Q: The target is the putative Se/S carrier protein-like domain-containing protein from Eubacteriales. Its sequence is: MVYLLTAFRSRAHTLRFYDLLRSYKVNCRVVNTPKEAKVGCGISVKCGPEASGYVNLSLLKTGFPTFIGVFKVTEEGGKKNFLKIF

The starting antibody Fv, numbered sequentially along each chain, is: VH: QVQLVQSGAEVRKPGASVTVSCKTSGYTFTDSAIVWVRQAPGQGLEWMGVIDPYDGNSYFAQKFKGRVTLTRDTSTSTVFMELSSLRSDDTAIYYCAREYSDDSDDNYYDILDFWGQGTLVTVSS VL: DIVMTQSPLSLPVTPGEAASISCRSSQSLLTTRGNIYLDWYLQKPGQSPQLLIYLDSNRYTGVPHRFSGSGSGTEFTLKISRVEAEDVGVYYCMQDLDQRTFGQGTKVEIK

Co-folded model of the target and the binder:
């Protein structure tokens, strides 16, 4: 299973980014950040990997100053692997 | 008390650069982003960009990309805005403002709650 | 870019009477979570802007209750129930759903 997580230090910025993506009809939701990610934030924006180009465009266009990164999450045998792709 | 104090008025010729400082006090400098907004004479407000003093990461309105640089000095709690390749239509009052983000469970919002006094930059030949 | 259009651009008022300022956005500022990303600022003569209303209808700390905001996704109104002399200045709406853009401003003056 593969999905993207976009993380910010600010919960307000996480929710604003979610609202921005939804305003453009991107399928996404707010989730509790998995502890395995080790990024030290409480919530993140989750979307499918098909949204990666739009996530990049939205981040470049709007700019959120507490942005941490975009992580590609792969789940194999009950283990999650996190790869920072942006 | 939260306070943002900007450097004094500047006069420049076209093609030059200018730097405006914004010294903060009354809160933890790295906890809030600093936004820059300008106002040309007799005109409205225009957003320019934002810097996160925590790591220096910055973002700019597309119109200013390539001409604006935002930096900070954490030892003095000060943000700097440099605008290069000045034109006469860059004559404006430049404001810094604090972006406050409420991270409490029920009230997630961003606001520009404290503003500097403004710095007049005049670009004339 | 989201364009913000204010009306009127100039609003002479009599003290003690109500005033109403309109703002329109080129796209909806109401989102799936129910937030409305529209703020109102006042810039008094010779001063920096100050926040009045955030997220459409929330008064910022210390803002008098005579100020109220409301909106419907693309149409927004700031009302001043009883204008006072200290309310003169230029009122700006601002969206911050996608970047930040301001309306042109509405200058409120005592006549």
């Amino acid at each position: 299973m593969v999905y993207l997580l976009t993380a910010f230090r600010s919960r307000a910025h996480t929710l604003r980014f979610y609202d921005l993506l939804r305003s453009y009809k991107v399928n996404c939701r707010v989730v509790n950040t998995p502890k395995e990610a080790k990024v030290g934030c409480g919530i993140s924006v989750k979307c499918g990997p098909e949204a990666s180009g739009y996530v990049n465009l939205s981040l470049l266009k709007t700019g959120f100053p507490t942005f941490i990164g975009v992580f590609k999450v792969t789940e194999e045998g009950g283990k999650k692997n996190f790869l920072k792709i942006f | 008390q939260v306070q943002l104090v900007q450097s004094g008025a500047e006069v420049r010729k076209p093609g030059a650069s200018v730097t405006v400082s914004c010294k903060t006090s009354g809160y933890t400098f790295t906890d809030s982003a600093i936004v820059w907004v300008r106002q040309a004479p007799g005109q409205g407000l225009e957003w320019m960009g934002v810097i996160d003093p925590y790591d220096g990461n910055s973002y700019f309105a597309q119109k200013f990309k390539g001409r604006v640089t935002l930096t900070r000095d954490t030892s003095t709690s000060t943000v700097f805005m440099e605008l290069s390749s000045l034109r006469s239509d860059d004559t404006a009052i430049y404001y810094c403002a604090r972006e406050y983000s409420d991270d409490s469970d029920d009230n997630y919002y961003d606001i520009l709650d404290f503003w500097g006094q403004g710095t007049l930059v005049t670009v004339s030949s | 870019d989201i364009v913000m259009t204010q009306s009127p651009l100039s609003l002479p008022v009599t003290p003690g009477e109500a005033a109403s300022i309109s703002c329109r956005s080129s796209q909806s500022l109401l989102t799936t979570r129910g937030n409305i990303y529209l703020d109102w600022y006042l810039q008094k003569p010779g001063q920096s802007p100050q926040l009045l209303i955030y997220l459409d209808s929330n008064r910022y700390t210390g803002v008098p209750h005579r100020f109220s905001g409301s909106g419907s996704g693309t149409e927004f109104t700031l009302k001043i129930s009883r204008v006072e002399a200290e309310d003169v200045g230029v009122y700006y709406c601002m969206q911050d759903l996608d970047q930040r853009t301001f309306g042109q401003g509405t200058k409120v003056e005592i006549k």

A: Every structure and outcome here is a computer prediction, with nothing measured in a laboratory.

Q: What does H:Tyr108Pro do? This tyrosine, in the heavy chain's CDR-H3, rests against the target's Arg11, Ala12 and Leu15.

A: It is predicted to strengthen binding, and the mutant becomes the current lead. Proline covers the same helical patch, so a large ring seems unnecessary, and its rigidity may steady the loop.

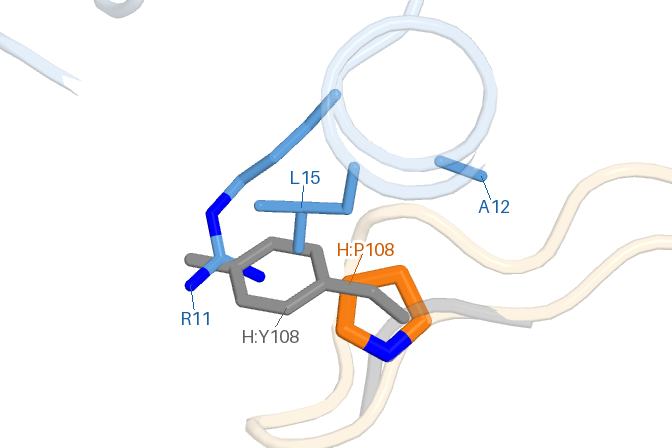
H:Tyr108Pro beside target Arg11, Ala12 and Leu15, with the old side chain gray, the new one orange and target residues blue. In every panel, a dashed line is a polar contact in that particular model; the text follows the consensus of the predictions, so the two can differ.

Q: What about H:Ala33Asn in CDR-H1 with H:Val50Trp in CDR-H2? Both original residues touch target Pro65.

A: Predicted affinity decreases. Both replacements still meet Pro65, and the tryptophan adds contact with target Gly63 and Phe64, including a hydrogen bond to the Gly63 backbone. H:Asp52 loses touch with Pro65, perhaps through crowding, but neither substitution can be singled out.

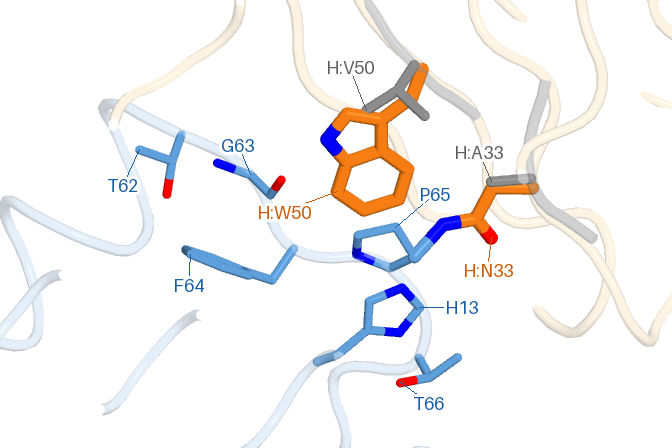
H:Ala33Asn and H:Val50Trp near target Gly63, Phe64 and Pro65.

Q: In the light chain's CDR-L3, L:Leu97 lies against target Asp19. How does L:Leu97Ser fare?

A: Predicted binding is essentially unchanged, so the current lead stays. Serine only grazes target Leu20, suggesting that the leucine contributes little.

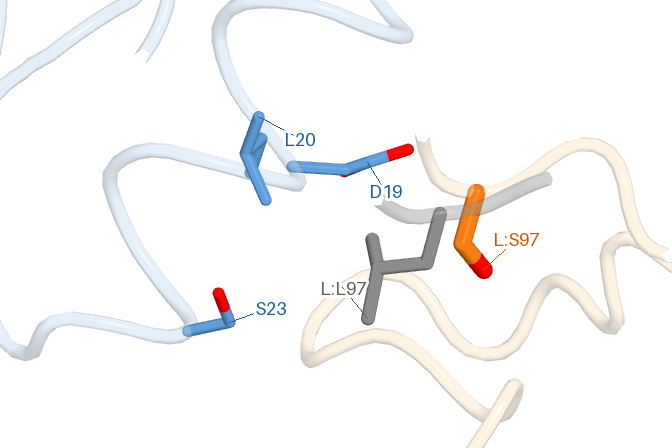
L:Leu97Ser near target Asp19, Leu20 and Ser23.

Q: H:Asp52 in CDR-H2 forms a salt bridge with target Arg9 and touches Pro65. What happens with H:Asp52Tyr?

A: This mutant is expected to be a far weaker binder, and it has no reliable placement on the target. Tyrosine probably both sacrifices the charge pairing and takes up too much room.

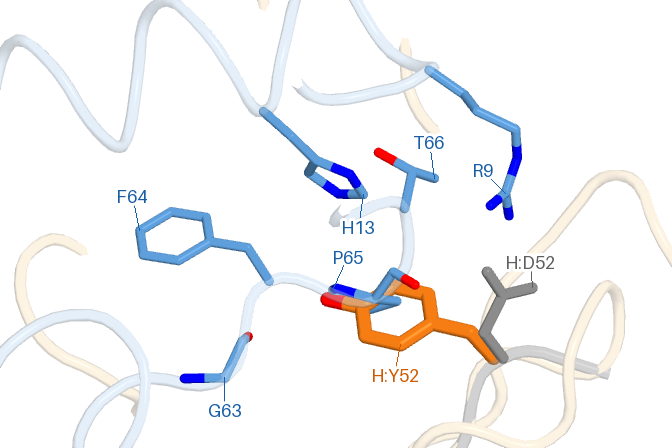
H:Asp52Tyr overlaid on the current lead's pose, near target Arg9 and Pro65.

Q: And H:Pro108Arg, where the proline contacts target Arg11, Ala12 and Leu15?

A: It is predicted to weaken binding sharply, leaving the complex's arrangement uncertain. Unlike tyrosine or proline, arginine brings a positive charge beside Arg11 and an otherwise nonpolar patch, a likely mismatch.

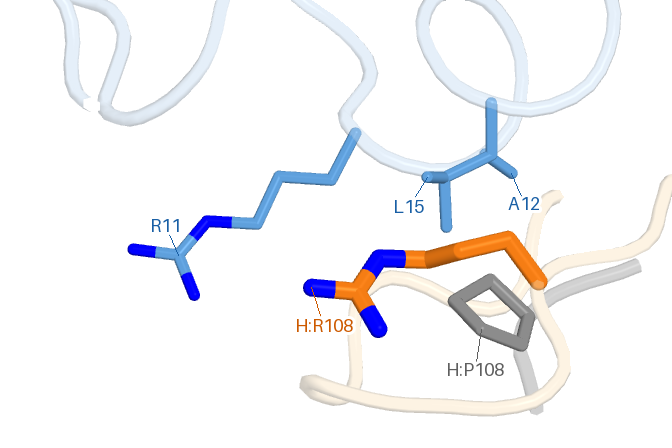
H:Pro108Arg with target Arg11, Ala12 and Leu15.

Q: How about H:Asn57Asp with H:Asp103Tyr? The CDR-H2 asparagine brushes target Pro65 and Phe67, while the CDR-H3 aspartate hydrogen-bonds to Ser10 and the backbone of Arg11 and Ala12.

A: The pair is predicted to bind much worse, with no dependable binding mode. Aspartate suits the exposed backbone amides at the start of a helix, so its loss is a plausible cause, though the two effects cannot be separated.

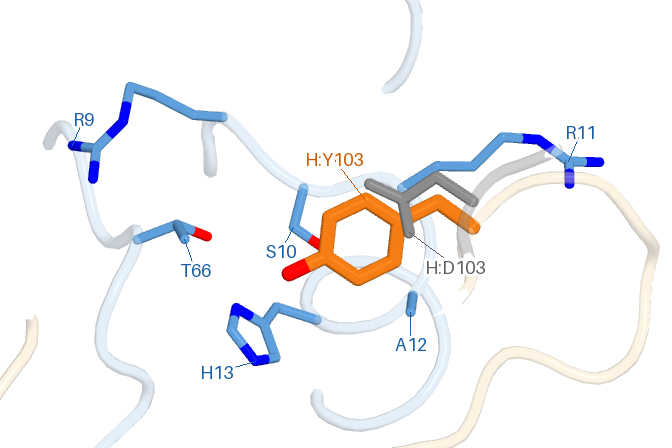
H:Asp103Tyr overlaid on the current lead's pose, near target Ser10, Arg11 and Ala12.

Q: What comes of H:Tyr59Phe with L:Leu97Phe? The CDR-H2 tyrosine touches target Gly63 and Pro65, and the leucine touches Asp19.

A: Predicted affinity holds about level, and neither is kept. H:Phe59 retains the Gly63 contact, while L:Phe97 reaches target Leu20 and Ser23. The tyrosine's hydroxyl looks dispensable, unless the substitutions offset each other.

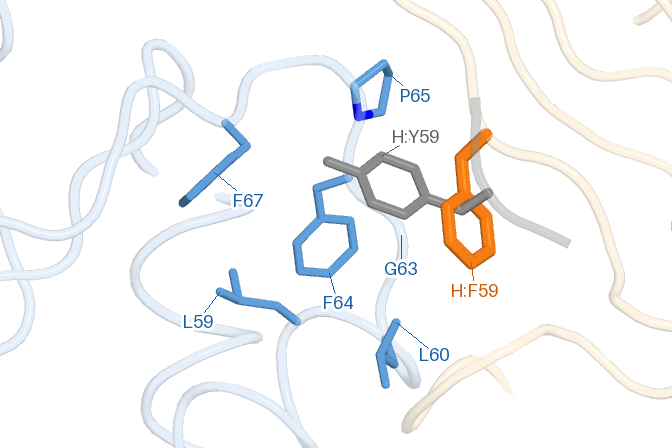
H:Tyr59Phe near target Gly63, Phe64 and Pro65.

Q: What if that tyrosine, against target Gly63 and Pro65, is replaced through H:Tyr59Ile?

A: That is predicted to weaken binding. Isoleucine meets target Thr62, Gly63 and Phe64, while H:Glu99 and H:Asp103 lose hydrogen bonds elsewhere. A flat ring may lie along this loop better than a branched side chain.

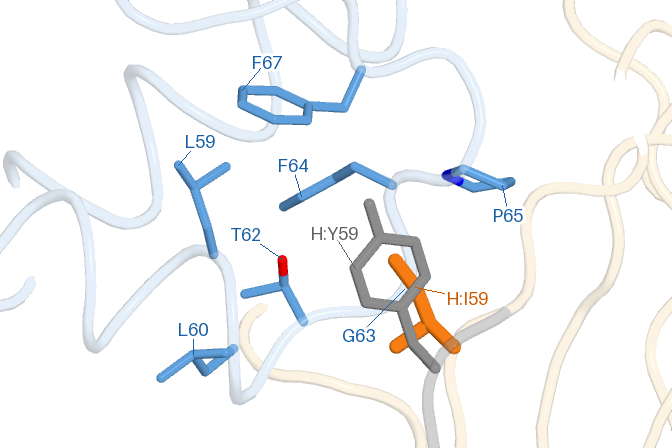
H:Tyr59Ile near target Thr62, Gly63, Phe64 and Pro65.

Q: H:Asp110 in CDR-H3 hydrogen-bonds to target His13 and forms a salt bridge with Arg16. What does H:Asp110Tyr do?

A: Predicted affinity decreases steeply. The antibody shifts, placing the tyrosine against target Gly40, Cys41 and Gly42, and H:Glu99 also loses its salt bridge to Arg16. The aspartate's charge probably helps fix the original orientation.

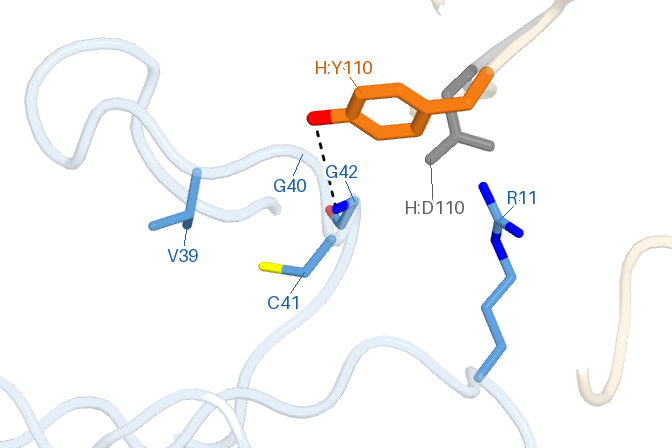
H:Asp110Tyr near target Gly40, Cys41 and Gly42, with the earlier binder overlaid on the mutant's pose.

Q: H:Glu99, in the same loop, also hydrogen-bonds to target His13 and pairs with Arg16. What about H:Glu99Tyr?

A: The mutant is predicted to bind about as well as the current lead, which stands. Tyrosine hydrogen-bonds to Arg16, and with H:Asp110 still present, the glutamate's charge may be redundant.

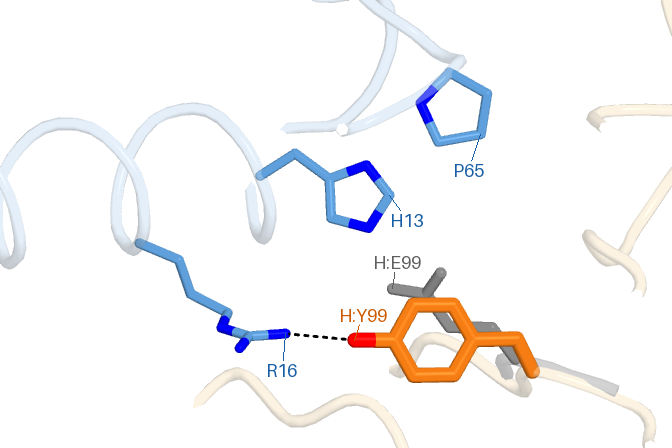
H:Glu99Tyr with target His13, Arg16 and Pro65.

Q: In CDR-L1, L:Tyr37 sits against target Arg16 and Asp19, hydrogen-bonding to the latter. How does L:Tyr37Phe compare?

A: It is expected to be a much weaker binder. The antibody docks differently, with the phenylalanine beside target Arg11. Since only a hydroxyl is removed, its bond to Asp19 appears to be an anchor.

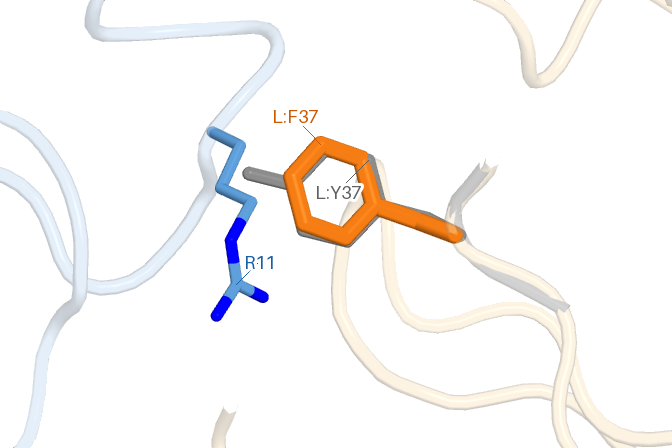
L:Tyr37Phe near target Arg11, with the earlier binder overlaid on the mutant's pose.

Q: H:Ser101 in CDR-H3 makes glancing contact with target Ser10, Ala12 and His13. What follows from H:Ser101Ala?

A: Predicted affinity increases, making this the current lead, with H:Pro108 retained. Alanine's own contacts are just as faint, so they do not explain the gain. H:Asp105 acquires a salt bridge to target Arg11, hinting that the loop settles differently.

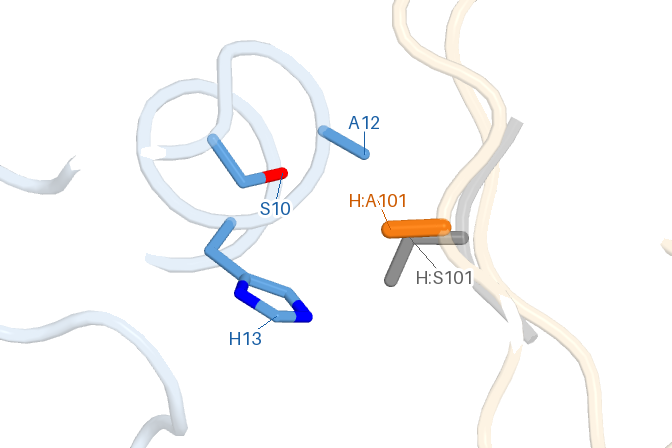
H:Ser101Ala near target Ser10, Ala12 and His13.

Q: With that alanine just skimming target Ser10, Ala12 and His13, what does H:Ala101Leu do?

A: Predicted binding hardly changes, and alanine stays. Leucine makes fuller contact with His13, but H:Glu99 loses its salt bridge to target Arg16, so gains and losses may cancel.

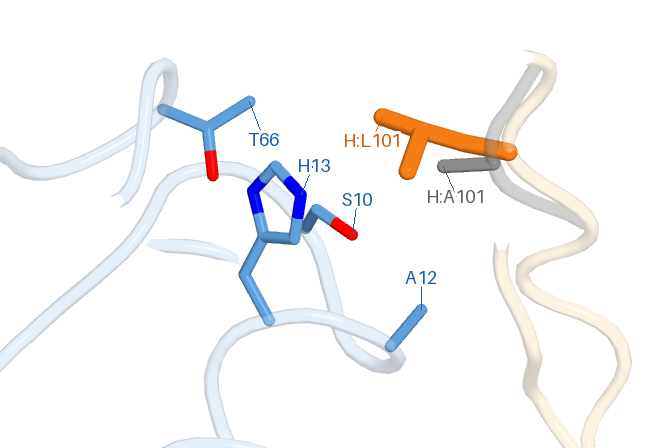
H:Ala101Leu near target Ser10, Ala12 and His13.

Q: Next door, H:Asp102 has only marginal contact with target Ala12. What about H:Asp102Tyr?

A: It is predicted to weaken binding greatly. The tyrosine finds no consistent partner, and H:Asp103 loses its hold on target Ser10. The aspartate may support the loop's shape, or complement this positively charged region from a distance.

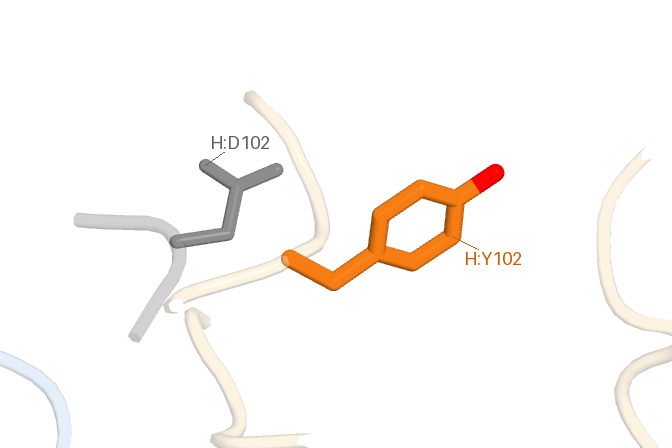
H:Asp102Tyr, with no target residue close enough to draw.

Q: L:Thr32 in CDR-L1 lightly touches target Tyr18 and Arg22. How does L:Thr32Ile fare?

A: Predicted affinity stays much the same, so it is not carried forward. Isoleucine sits more closely against both residues, but extra contact here, probably at the rim of the interface, seems to count for little.

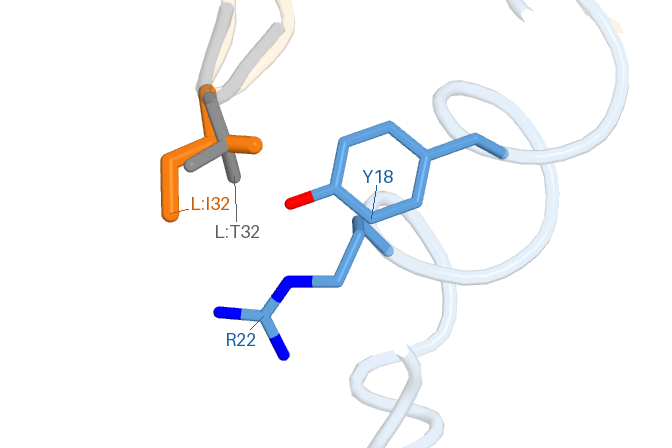
L:Thr32Ile beside target Tyr18 and Arg22.

Q: What about H:Ala101Leu together with L:Asp96Leu? The alanine grazes target Ser10, Ala12 and His13, and the CDR-L3 aspartate hydrogen-bonds to Arg16 through its own backbone.

A: This mutant is predicted to bind better and becomes the current lead. H:Leu101 rests on His13, while L:Leu96 keeps the backbone hydrogen bond and lies against Arg16, possibly along its nonpolar stem. Since H:Ala101Leu alone makes little difference, the gain likely comes from L:Asp96Leu or from the combination.

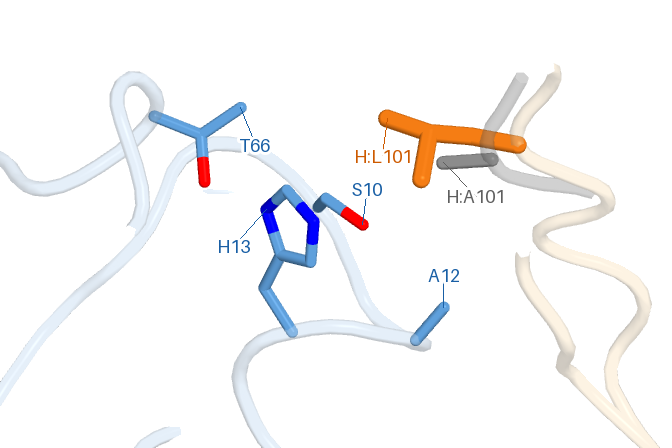
H:Ala101Leu near target Ser10, Ala12, His13 and Thr66.

Q: Which design is best overall?

A: That last mutant, which is expected to be a far stronger binder than the starting antibody. It carries H:Tyr108Pro, H:Ser101Leu (by way of alanine) and L:Asp96Leu.

Its sequence is: VH: QVQLVQSGAEVRKPGASVTVSCKTSGYTFTDSAIVWVRQAPGQGLEWMGVIDPYDGNSYFAQKFKGRVTLTRDTSTSTVFMELSSLRSDDTAIYYCAREYLDDSDDNPYDILDFWGQGTLVTVSS VL: DIVMTQSPLSLPVTPGEAASISCRSSQSLLTTRGNIYLDWYLQKPGQSPQLLIYLDSNRYTGVPHRFSGSGSGTEFTLKISRVEAEDVGVYYCMQLLDQRTFGQGTKVEIK

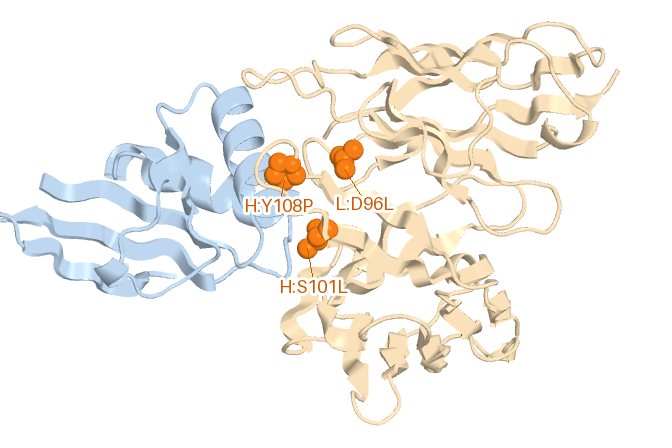
The whole final complex, with the target pale blue, the binder pale orange and side chains that differ from the start as orange spheres.

Q: What does this target want from a binder?

A: The predictions favor precise polar partners along its helix and the preceding loop: H:Asp52 for Arg9, H:Asp110 for Arg16 and the hydroxyl of L:Tyr37 for Asp19. They also favor keeping H:Asp102 despite its scant contact, and probably H:Asp103, which caps the start of the helix.

Around those anchors, they favor nonpolar side chains: proline at H:108 against target Ala12 and Leu15, alanine or leucine at H:101 near His13 and, at least alongside H:Leu101, leucine at L:96 against Arg16. The target loop from Gly63 to Pro65 appears to prefer an aromatic ring at H:59, while H:99, L:32 and L:97 tolerate change with no predicted gain.

The predictions argue against replacing the anchoring aspartates with bulky rings, putting a positive charge at H:108, or enlarging H:33 and H:50 together. Extra contact alone does not ensure higher predicted affinity.